User: What surface does this minibinder cover on its target, a phosphohydrolase from Paraburkholderia?

Target: MFASLEARRLDIPVTVDLLFVSAHFAHMGLSSSYANSTQRYELDGADAAKNFLANEGVRRVHCAAAWDAISLHTTPGVTERMNGLTRLLAYGVRADLFGDGVDRVSQMQRSEILEAFPRGGDFANQYLEAVGRGIIHRPETTFGTASADVLERYSSTFYRGNFCGRVLGSRWDTT

Starting binder: MRFKFRFGDDEEVAAAILAIRFSNSMGPPLRRGDDEEEVIAHIRAAADALGIDSELTERVVEYFREFFEEYRRRRRRRRR

Backbone model:
């Protein structure tokens, strides 16, 4: 039973355990195993993490926290106003992808992180390719998200939805 | 290698950056669906760096082994 996540880990905060789990599941929706999914890929990872934690006997509040954090981890402007795991996971995303806020940790800590997990010479292209490949089958789920930028780069046949266009072309005006 | 939490107020921020750094390193293996050992190695490296207990680490590893096993079963069925 997974009851020991909170009881036996006296020297490791519950937040760090949840960060570990959440980070591993965050990209699940990009795998080819989700080729039939019709929802945003972030939700696939969030669902998987929640189910994993629940099946391991983790309390509902922590399962929900992981779901929230993963579902929102690519959302700018909102997660900064949230607390706990959701804010921290999204912070890590912006720091790793864009370098935003990396000065909050010491130069020594930054060096240790990169020594453990180097970015490599082509990380940015590899990351964008992985996202595009993982979501090209569900392009409609990218409306209003940064993933639409990725698909626009990834596929010459992708036509980006436009919020203003949908308002101006409202179905209310068609009969 | 082991990540050390020696600096007070920003330990959680450092942990978040580290956690995402290894998650983004996993991206290419997950996209192919066939690099199980590389994914397992990343999980264990991340657990060591964050100080995660071996019990939790191996439950996550077991999940991803099952994930890759199911992926391979589906591919074998489609080859016919």
């Amino acid at each position: 039973m997974f009851a020991s996540l909170e009881a036996r880990r006296l020297d490791i905060p519950v937040t760090v355990d949840l960060l570990f789990v959440s980070a591993h599941f965050a990209h699940m929706g990009l795998s080819s195993s989700y080729a039939n999914s019709t929802q945003r890929y972030e939700l696939d990872g969030a669902d998987a993490a929640k189910n994993f934690l629940a099946n391991e006997g983790v309390r509902r509040v922590h399962c929900a926290a992981a779901w929230d954090a993963i579902s929102l981890h690519t959302t700018p402007g909102v997660t900064e106003r949230m607390n706990g795991l959701t804010r921290l996971l999204a912070y890590g995303v912006r720091a790793d992808l864009f370098g935003d806020g990396v000065d909050r940790v010491s130069q020594m800590q930054r060096s240790e992180i990169l020594e453990a997990f180097p970015r490599g010479g082509d990380f940015a292209n590899q990351y964008l390719e992985a996202v595009g490949r993982g979501i090209i089958h569900r392009p409609e789920t990218t409306f209003g998200t940064a993933s639409a930028d990725v698909l626009e780069r990834y596929s010459s046949t992708f036509y980006r939805g436009n919020f203003c266009g949908r308002v101006l072309g409202s179905r209310w005006d068609t009969t | 290698m082991r990540f050390k939490f020696r600096f007070g107020d920003d330990e959680e921020v450092a942990a978040a950056i580290l956690a995402i750094r290894f998650s983004n390193s996993m991206g290419p293996p997950l996209r192919r669906g066939d690099d199980e050992e590389e994914v397992i190695a990343h999980i264990r490296a991340a657990a060591d760096a964050l100080g995660i207990d071996s019990e939790l680490t191996e439950r996550v590893v077991e999940y991803f082994r099952e994930f890759f096993e199911e992926y391979r079963r589906r591919r074998r069925r489609r080859r016919r």

Expert: It covers a mostly helical face. The binder's first helix runs past target Asp96, Phe117 and His27, while its second and third helices cover a largely hydrophobic patch around target Phe20, Phe25 and Met28. Every structure and ranking here is a computer prediction, not a laboratory measurement. Substitutions are always in the binder, and each design is compared with the best so far, called the reference.

User: What happens with Ala19→Leu, Ser25→Gln and Arg31→Gln?

Expert: In the first helix, Ala19 touches target Leu19, Ser25 grazes target Phe117 and Pro118, and Arg31 meets target Ala130 near Arg133. The design ranks better and becomes the reference. Binder Leu19 also reaches target Phe20, Gln25 hydrogen-bonds to the target's Pro118 backbone, and Gln31 lies against target Leu30, Ala130 and Arg133. Fuller packing and less repulsion between positive charges may both contribute.

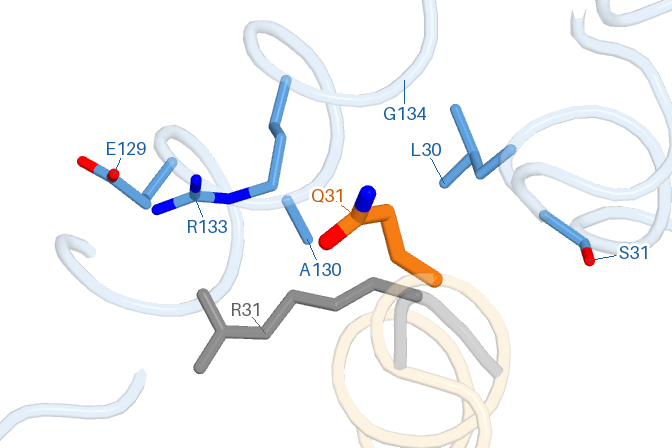
Arg31→Gln near target Leu30, Ala130 and Arg133, with the old side chain gray, the new one orange and target residues blue. Dashes in these pictures mark polar contacts in a single prediction; a bond that most other predictions lack is treated as absent in the text.

User: What about Pro28→Met, Ala46→Leu and Arg59→Glu?

Expert: Pro28 rests on target Gln126 and Ala130, Ala46 grazes target Phe20, His24 and Phe117, and Arg59 forms a salt bridge with target Glu56. This design ranks far worse, with no reliable placement on the target. Losing proline's rigidity or crowding position 46 could be responsible.

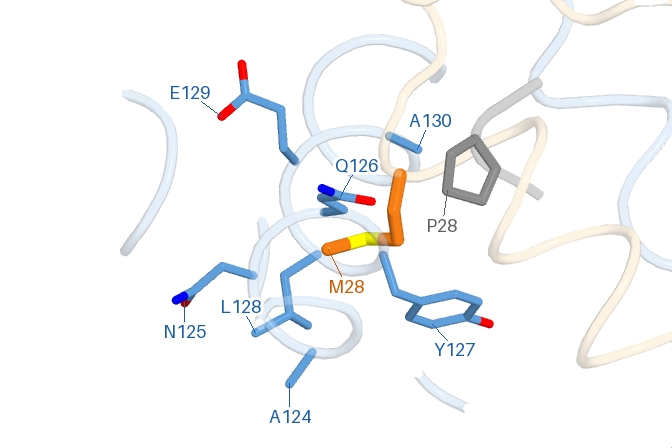
Pro28→Met, overlaid on the reference pose, near target Gln126 and Ala130.

User: And Phe7→Ile, Arg21→Asn and Met26→Phe?

Expert: Phe7 touches target Val16, Met26 touches target His24, and Arg21 pairs with target Asp96 while lying along Ile113 and Phe117. The result is inferior by the score. Ile7 loses its contact, Phe26 keeps its partner, and Asn21 reaches only target Phe117. The missing salt bridge is a likely cause, since asparagine is short and uncharged.

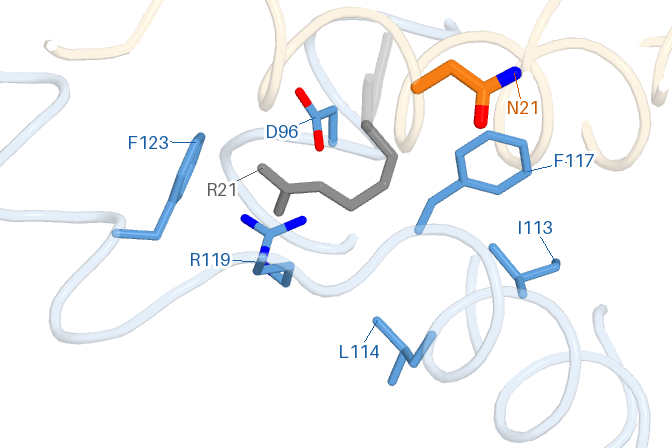
Arg21→Asn among target Asp96, Ile113, Phe117 and Arg119.

User: How do Leu18→Ile, Leu19→Phe and Phe64→Tyr fare?

Expert: Leu18 contacts target Ile113 and Phe117, binder Leu19 contacts target Leu19 and Phe20, and third-helix Phe64 contacts target His24, Phe25 and Met28. Together the substitutions rank worse. Phe19 adds target Val16 and Tyr64 hydrogen-bonds to the target's His24 backbone, but Ile18 leaves target Phe117 and Tyr64 leaves target Phe25. Lost packing against those rings may outweigh the gains.

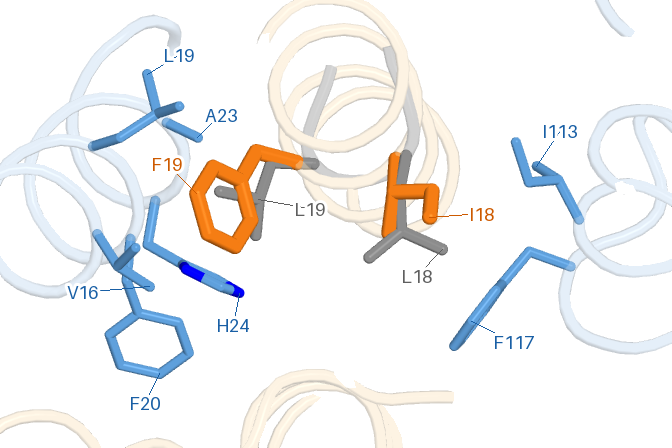
Leu19→Phe and Leu18→Ile near target Leu19, Phe20, Ile113 and Phe117.

User: What of Arg21→Trp, Asn24→Trp and Leu56→Arg?

Expert: Arg21 pairs with target Asp96, Asn24 hydrogen-bonds to target His27 and Asp96, and Leu56 touches target Asp17 and Val21. The design is far inferior by the score, and its position is uncertain. Bulky tryptophans probably fit poorly at this polar site, though the charge at position 56 may also matter.

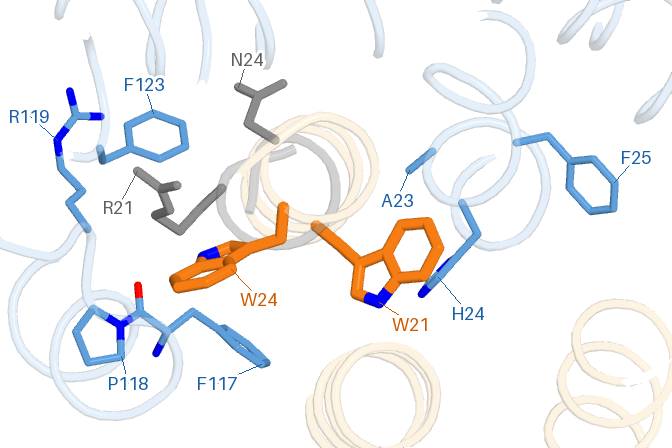
Arg21→Trp and Asn24→Trp, overlaid on the reference pose, near target His24, Phe117 and Phe123.

User: And Gln31→Ile, Ala46→His and Ala47→Met?

Expert: Gln31 meets target Leu30, Ala130 and Arg133. In the second helix, Ala46 skims target Phe20 and Ala47 sits against it. This ranks far worse, leaving no dependable contacts to read. The alanines may occupy spaces too tight for larger side chains.

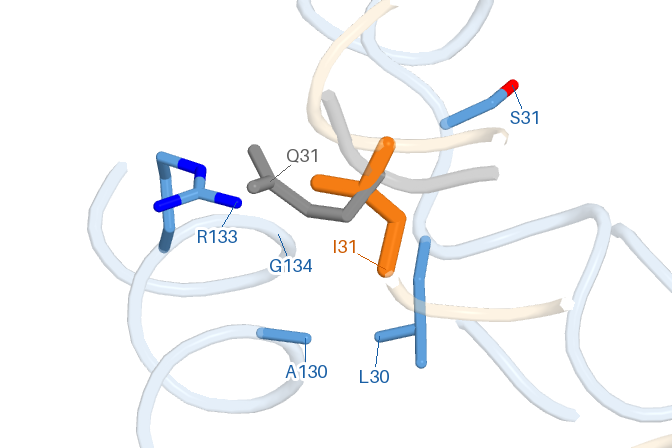
Gln31→Ile beside target Leu30, Ala130 and Arg133.

User: What comes of Met1→Asn, Phe3→Glu and Ala14→Asn?

Expert: Met1 touches target Phe117, Phe3 brushes target Glu112, and Ala14 brushes target Val105, Gln109 and Ile113. The ranking is essentially unchanged, so the reference stays. None of the new residues holds a consistent contact, suggesting the old contacts contribute little.

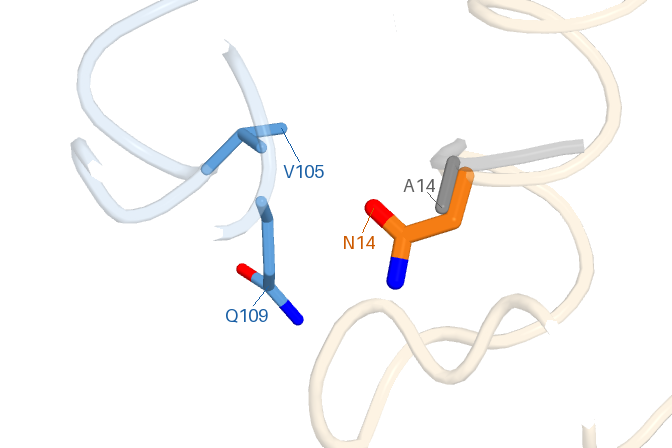
Ala14→Asn near target Val105 and Gln109.

User: How about Asp9→Thr, Ala47→Leu and Asp53→Arg?

Expert: Asp9 grazes target Arg104, Ala47 sits on target Phe20, and loop residue Asp53 has no regular partner. The design ranks far worse. Leu47 still meets target Phe20, Thr9 and Arg53 make no lasting contact, and binder Leu50 loses target Val16. Crowding at position 47 is plausible, but these contacts hardly explain so large a drop.

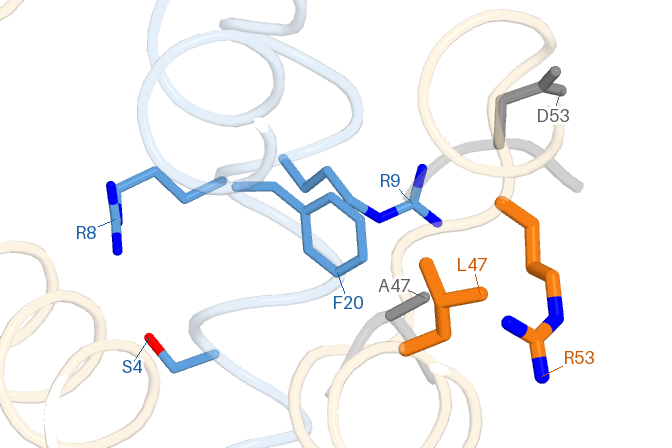
Asp53→Arg and Ala47→Leu with target Arg8, Arg9 and Phe20.

User: And Met1→Ser, Phe3→His and Met26→Ala?

Expert: Met1 touches target Phe117, Phe3 skims target Glu112, and Met26 leans on target His24. This comes out about level with the reference. None of the replacements engages the target steadily, so both methionine contacts appear dispensable.

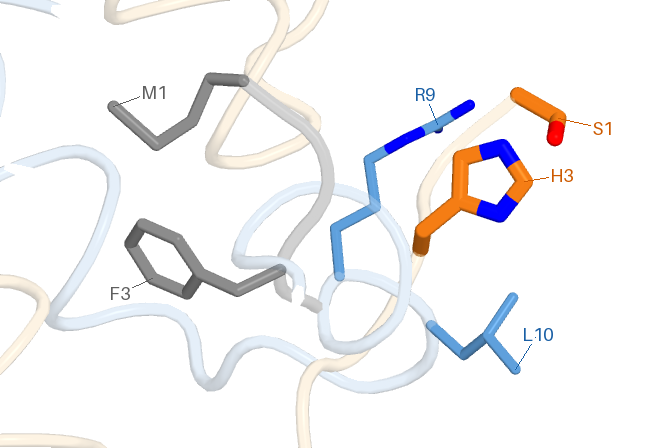
Phe3→His and Met1→Ser near target Arg9 and Leu10, with the old binder overlaid on the new pose.

User: What do Gln31→Thr, Ile52→Trp and Arg59→Tyr do?

Expert: Gln31 contacts target Leu30, Ala130 and Arg133, loop residue Ile52 covers target Val16 and Phe20, and Arg59 pairs with target Glu56. By the score, the design is far inferior. No trustworthy arrangement emerges, so tryptophan crowding the hydrophobic patch is only one possible explanation.

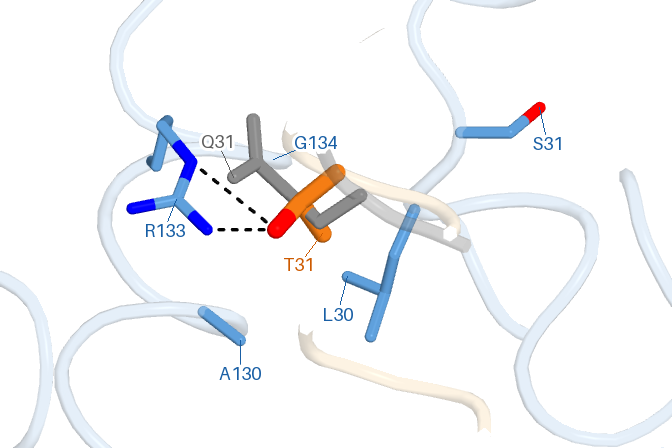
Gln31→Thr beside target Leu30, Ala130 and Arg133.

User: What about Phe7→Met, Ile17→His and Gln25→Asp?

Expert: Phe7 touches target Val16, Ile17 nestles among target Ala95, Val105 and Ile113, and Gln25 bonds to the target's Pro118 backbone. The design ranks about the same. His17 trades target Val105 for Asp96, Met7 disengages, and Asp25 loses the hydrogen bond. That bond seems inessential, unless the histidine compensates.

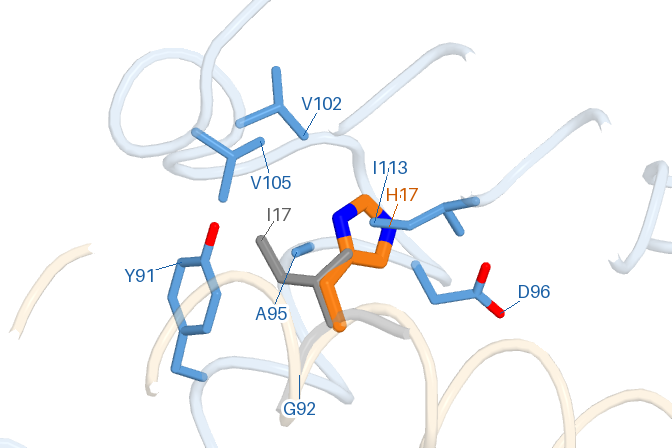
Ile17→His among target Ala95, Asp96, Val105 and Ile113.

User: And Leu18→Val, Pro28→Gly and Phe64→Tyr?

Expert: Leu18 spans target Ile113 and Phe117, Pro28 meets target Gln126 and Ala130, and Phe64 covers target His24, Phe25 and Met28. This combination ranks far worse. Val18 loses target Phe117, Tyr64 loses target Phe25, and Gly28 merely brushes target His27. Thinner packing and glycine's flexibility probably add up.

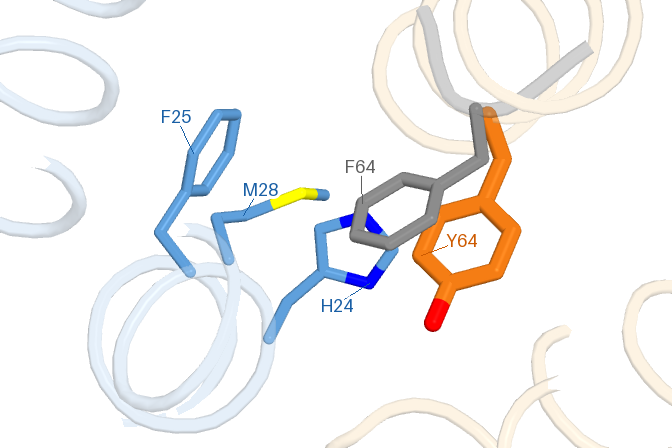
Phe64→Tyr beside target His24, Phe25 and Met28.

User: How do Ser23→Met, Ala47→Phe and Phe67→Val compare?

Expert: Ser23 hydrogen-bonds to target His27 and the Ala23 backbone, Ala47 faces target Phe20, and Phe67 covers target Met28, Ser31 and Ser33. The design is far inferior by the score and cannot be placed with confidence. Methionine lacks serine's hydroxyl, phenylalanine may overfill position 47, and valine offers less surface, so any could contribute.

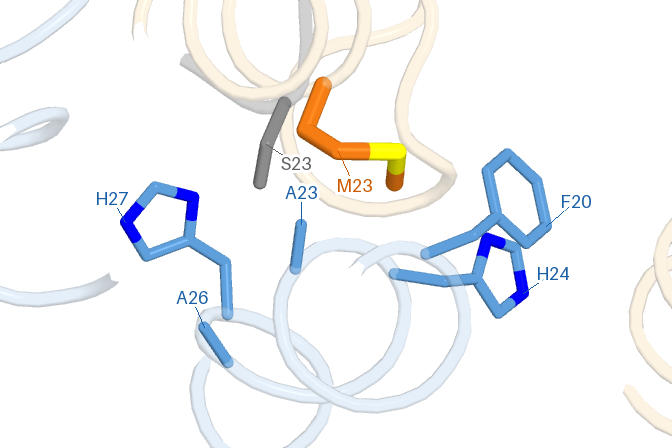
Ser23→Met near target Ala23, His24 and His27.

User: What happens with Phe7→Val, Phe22→His and Val60→Phe?

Expert: Phe7 touches target Val16, Phe22 touches target His24 and Phe117, and Val60 touches target Phe20 and Phe52. The design ranks worse. Val7 disengages, yet His22 gains a hydrogen bond to target His24, and Phe60 adds target Val21, His24 and Phe25. The larger ring may displace its neighbours, as binder Leu50 loses target Val16.

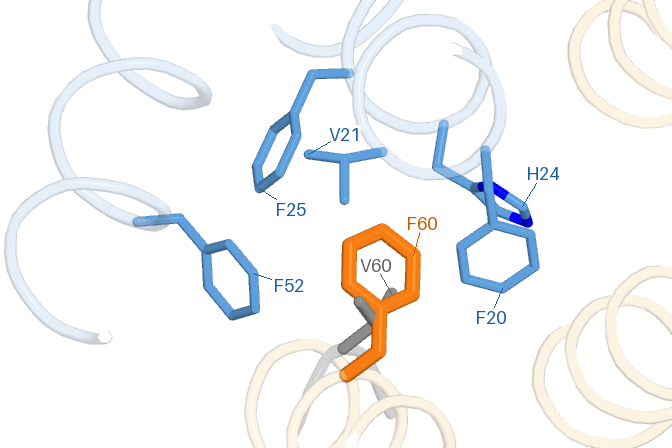
Val60→Phe among target Phe20, Val21, Phe25 and Phe52.

User: And Ile17→Leu, Phe22→Arg and Arg59→Glu?

Expert: Ile17 contacts target Ala95, Val105 and Ile113, Phe22 contacts target His24 and Phe117, and Arg59 pairs with target Glu56. It is roughly a tie. Leu17 keeps those partners, Arg22 keeps only target Phe117, and Glu59 puts a negative charge beside target Glu56. The salt bridge thus looks optional, and Arg59→Glu alone is unlikely to explain the earlier drop.

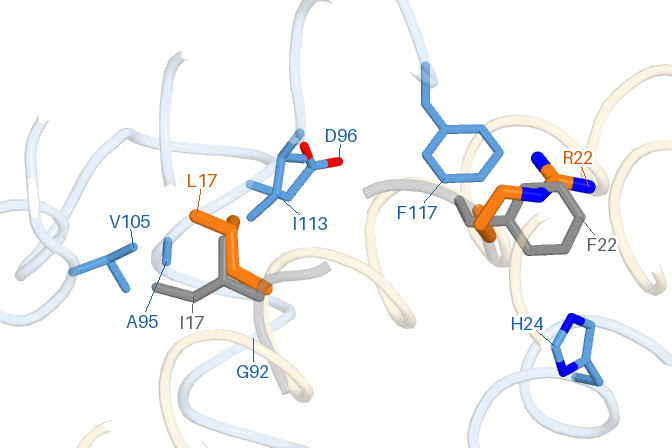
Ile17→Leu and Phe22→Arg near target His24, Ala95, Ile113 and Phe117.

User: What of Ala14→Val, Gln31→Arg and Ile43→Val?

Expert: Ala14 lightly touches the target near Val105, Gln31 meets target Leu30, Ala130 and Arg133, and Ile43 meets target His24. The result is inferior by the score. Val14 settles against target Val105 and Gln109, and Val43 keeps its partner, but Arg31 retains only target Arg133. Renewed repulsion between the arginines is a likely cost.

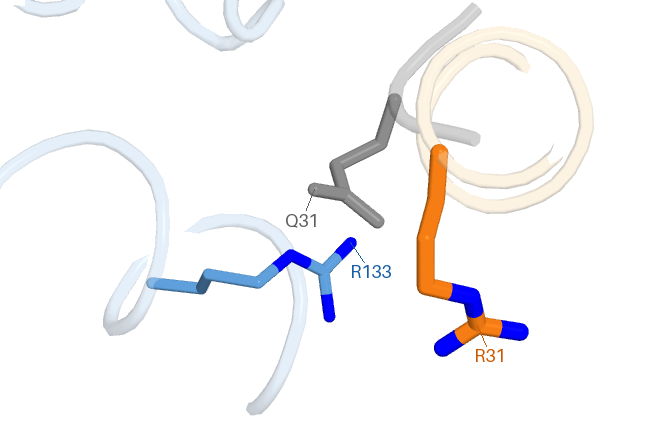
Gln31→Arg beside target Arg133, with the old binder overlaid on the new pose.

User: How about Phe5→Leu, Phe22→Ser and Asn24→Ser?

Expert: Phe5 has no regular partner, Phe22 lies on target His24 and Phe117, and Asn24 hydrogen-bonds to target His27 and Asp96. This design ranks better and becomes the reference. Leu5 stays disengaged, Ser22 keeps both partners and hydrogen-bonds to target His24, and Ser24 keeps the bond to target Asp96. Binder Arg21 gains bonds to the target backbone at Phe117 and Pro118. Smaller side chains may let the helix seat more closely, though no substitution is tested alone.

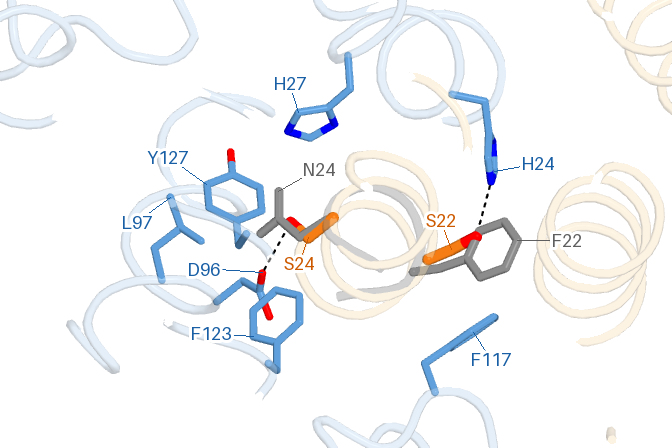
Asn24→Ser and Phe22→Ser near target His24, His27, Asp96 and Phe117.

User: And Phe3→Leu, Gly8→Asp and Arg59→Lys?

Expert: Phe3 grazes target Glu112, Gly8 has no lasting contact, and Arg59 touches target Phe52 and pairs with target Glu56. The ranking holds about steady. Leu3 only skims the target, Asp8 finds no partner, and Lys59 preserves the packing and salt bridge, as expected of another long, positive side chain.

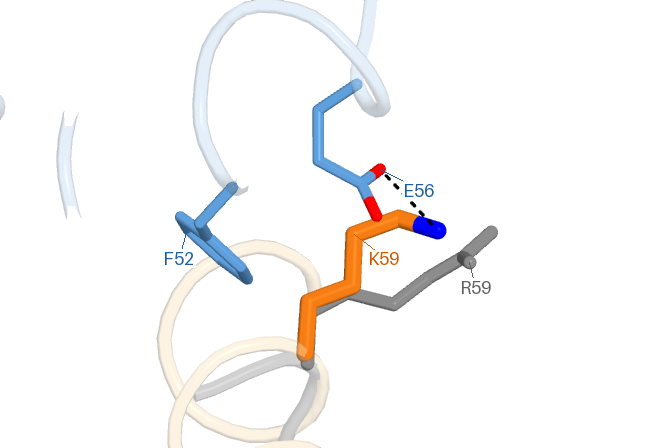
Arg59→Lys beside target Phe52 and Glu56.

User: Which design is best overall?

Expert: It carries Ala19→Leu, Ser25→Gln and Arg31→Gln, followed by Phe5→Leu, Phe22→Ser and Asn24→Ser. It ranks far better than the start, and its interface is predicted with confidence.

Final binder: MRFKLRFGDDEEVAAAILLIRSSSQMGPPLQRGDDEEEVIAHIRAAADALGIDSELTERVVEYFREFFEEYRRRRRRRRR

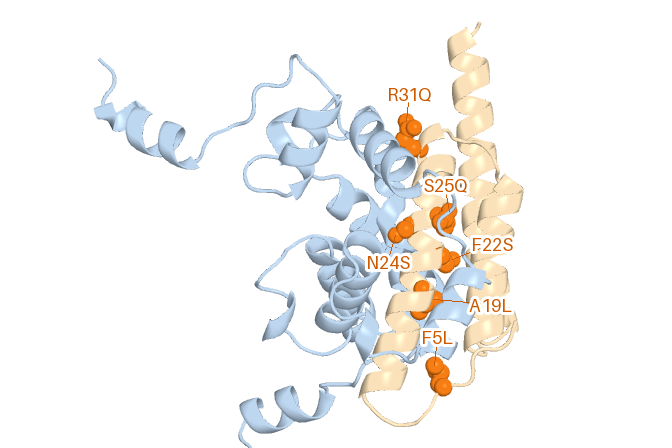
The whole final complex, with the target pale blue, the binder pale orange and side chains that differ from the start as orange spheres.

User: What does this target want from a binder?

Expert: The predictions favor a first helix that combines hydrophobic packing with a compact polar centre. Binder Leu18 covers target Ile113 and Phe117, binder Leu19 reaches target Phe20, and binder Ile20 sits against target Leu89 and Val93. Binder Arg21 supplies a long, positive side chain for target Asp96, while serines at 22, 23 and 24 hydrogen-bond to target His24, His27 and Asp96, respectively. Binder Pro28 and neutral Gln31 suit the surface around target Ala130 and Arg133.

Elsewhere, they favor a small residue at binder position 47, aliphatic ones at 52, 56 and 60 around target Phe20, and aromatic ones at 63, 64 and 67 over target Met28. Binder positions 1, 3, 17, 25, 26 and 59 tolerate at least some change.

They disfavor designs that enlarge binder Ala46, Ala47 or Val60, put bulk at 23 or 24, replace Arg21 or Pro28, restore arginine at 31, or combine a beta-branched residue at 18 with tyrosine at 64. Because the substitutions come in groups, each of these preferences remains an inference.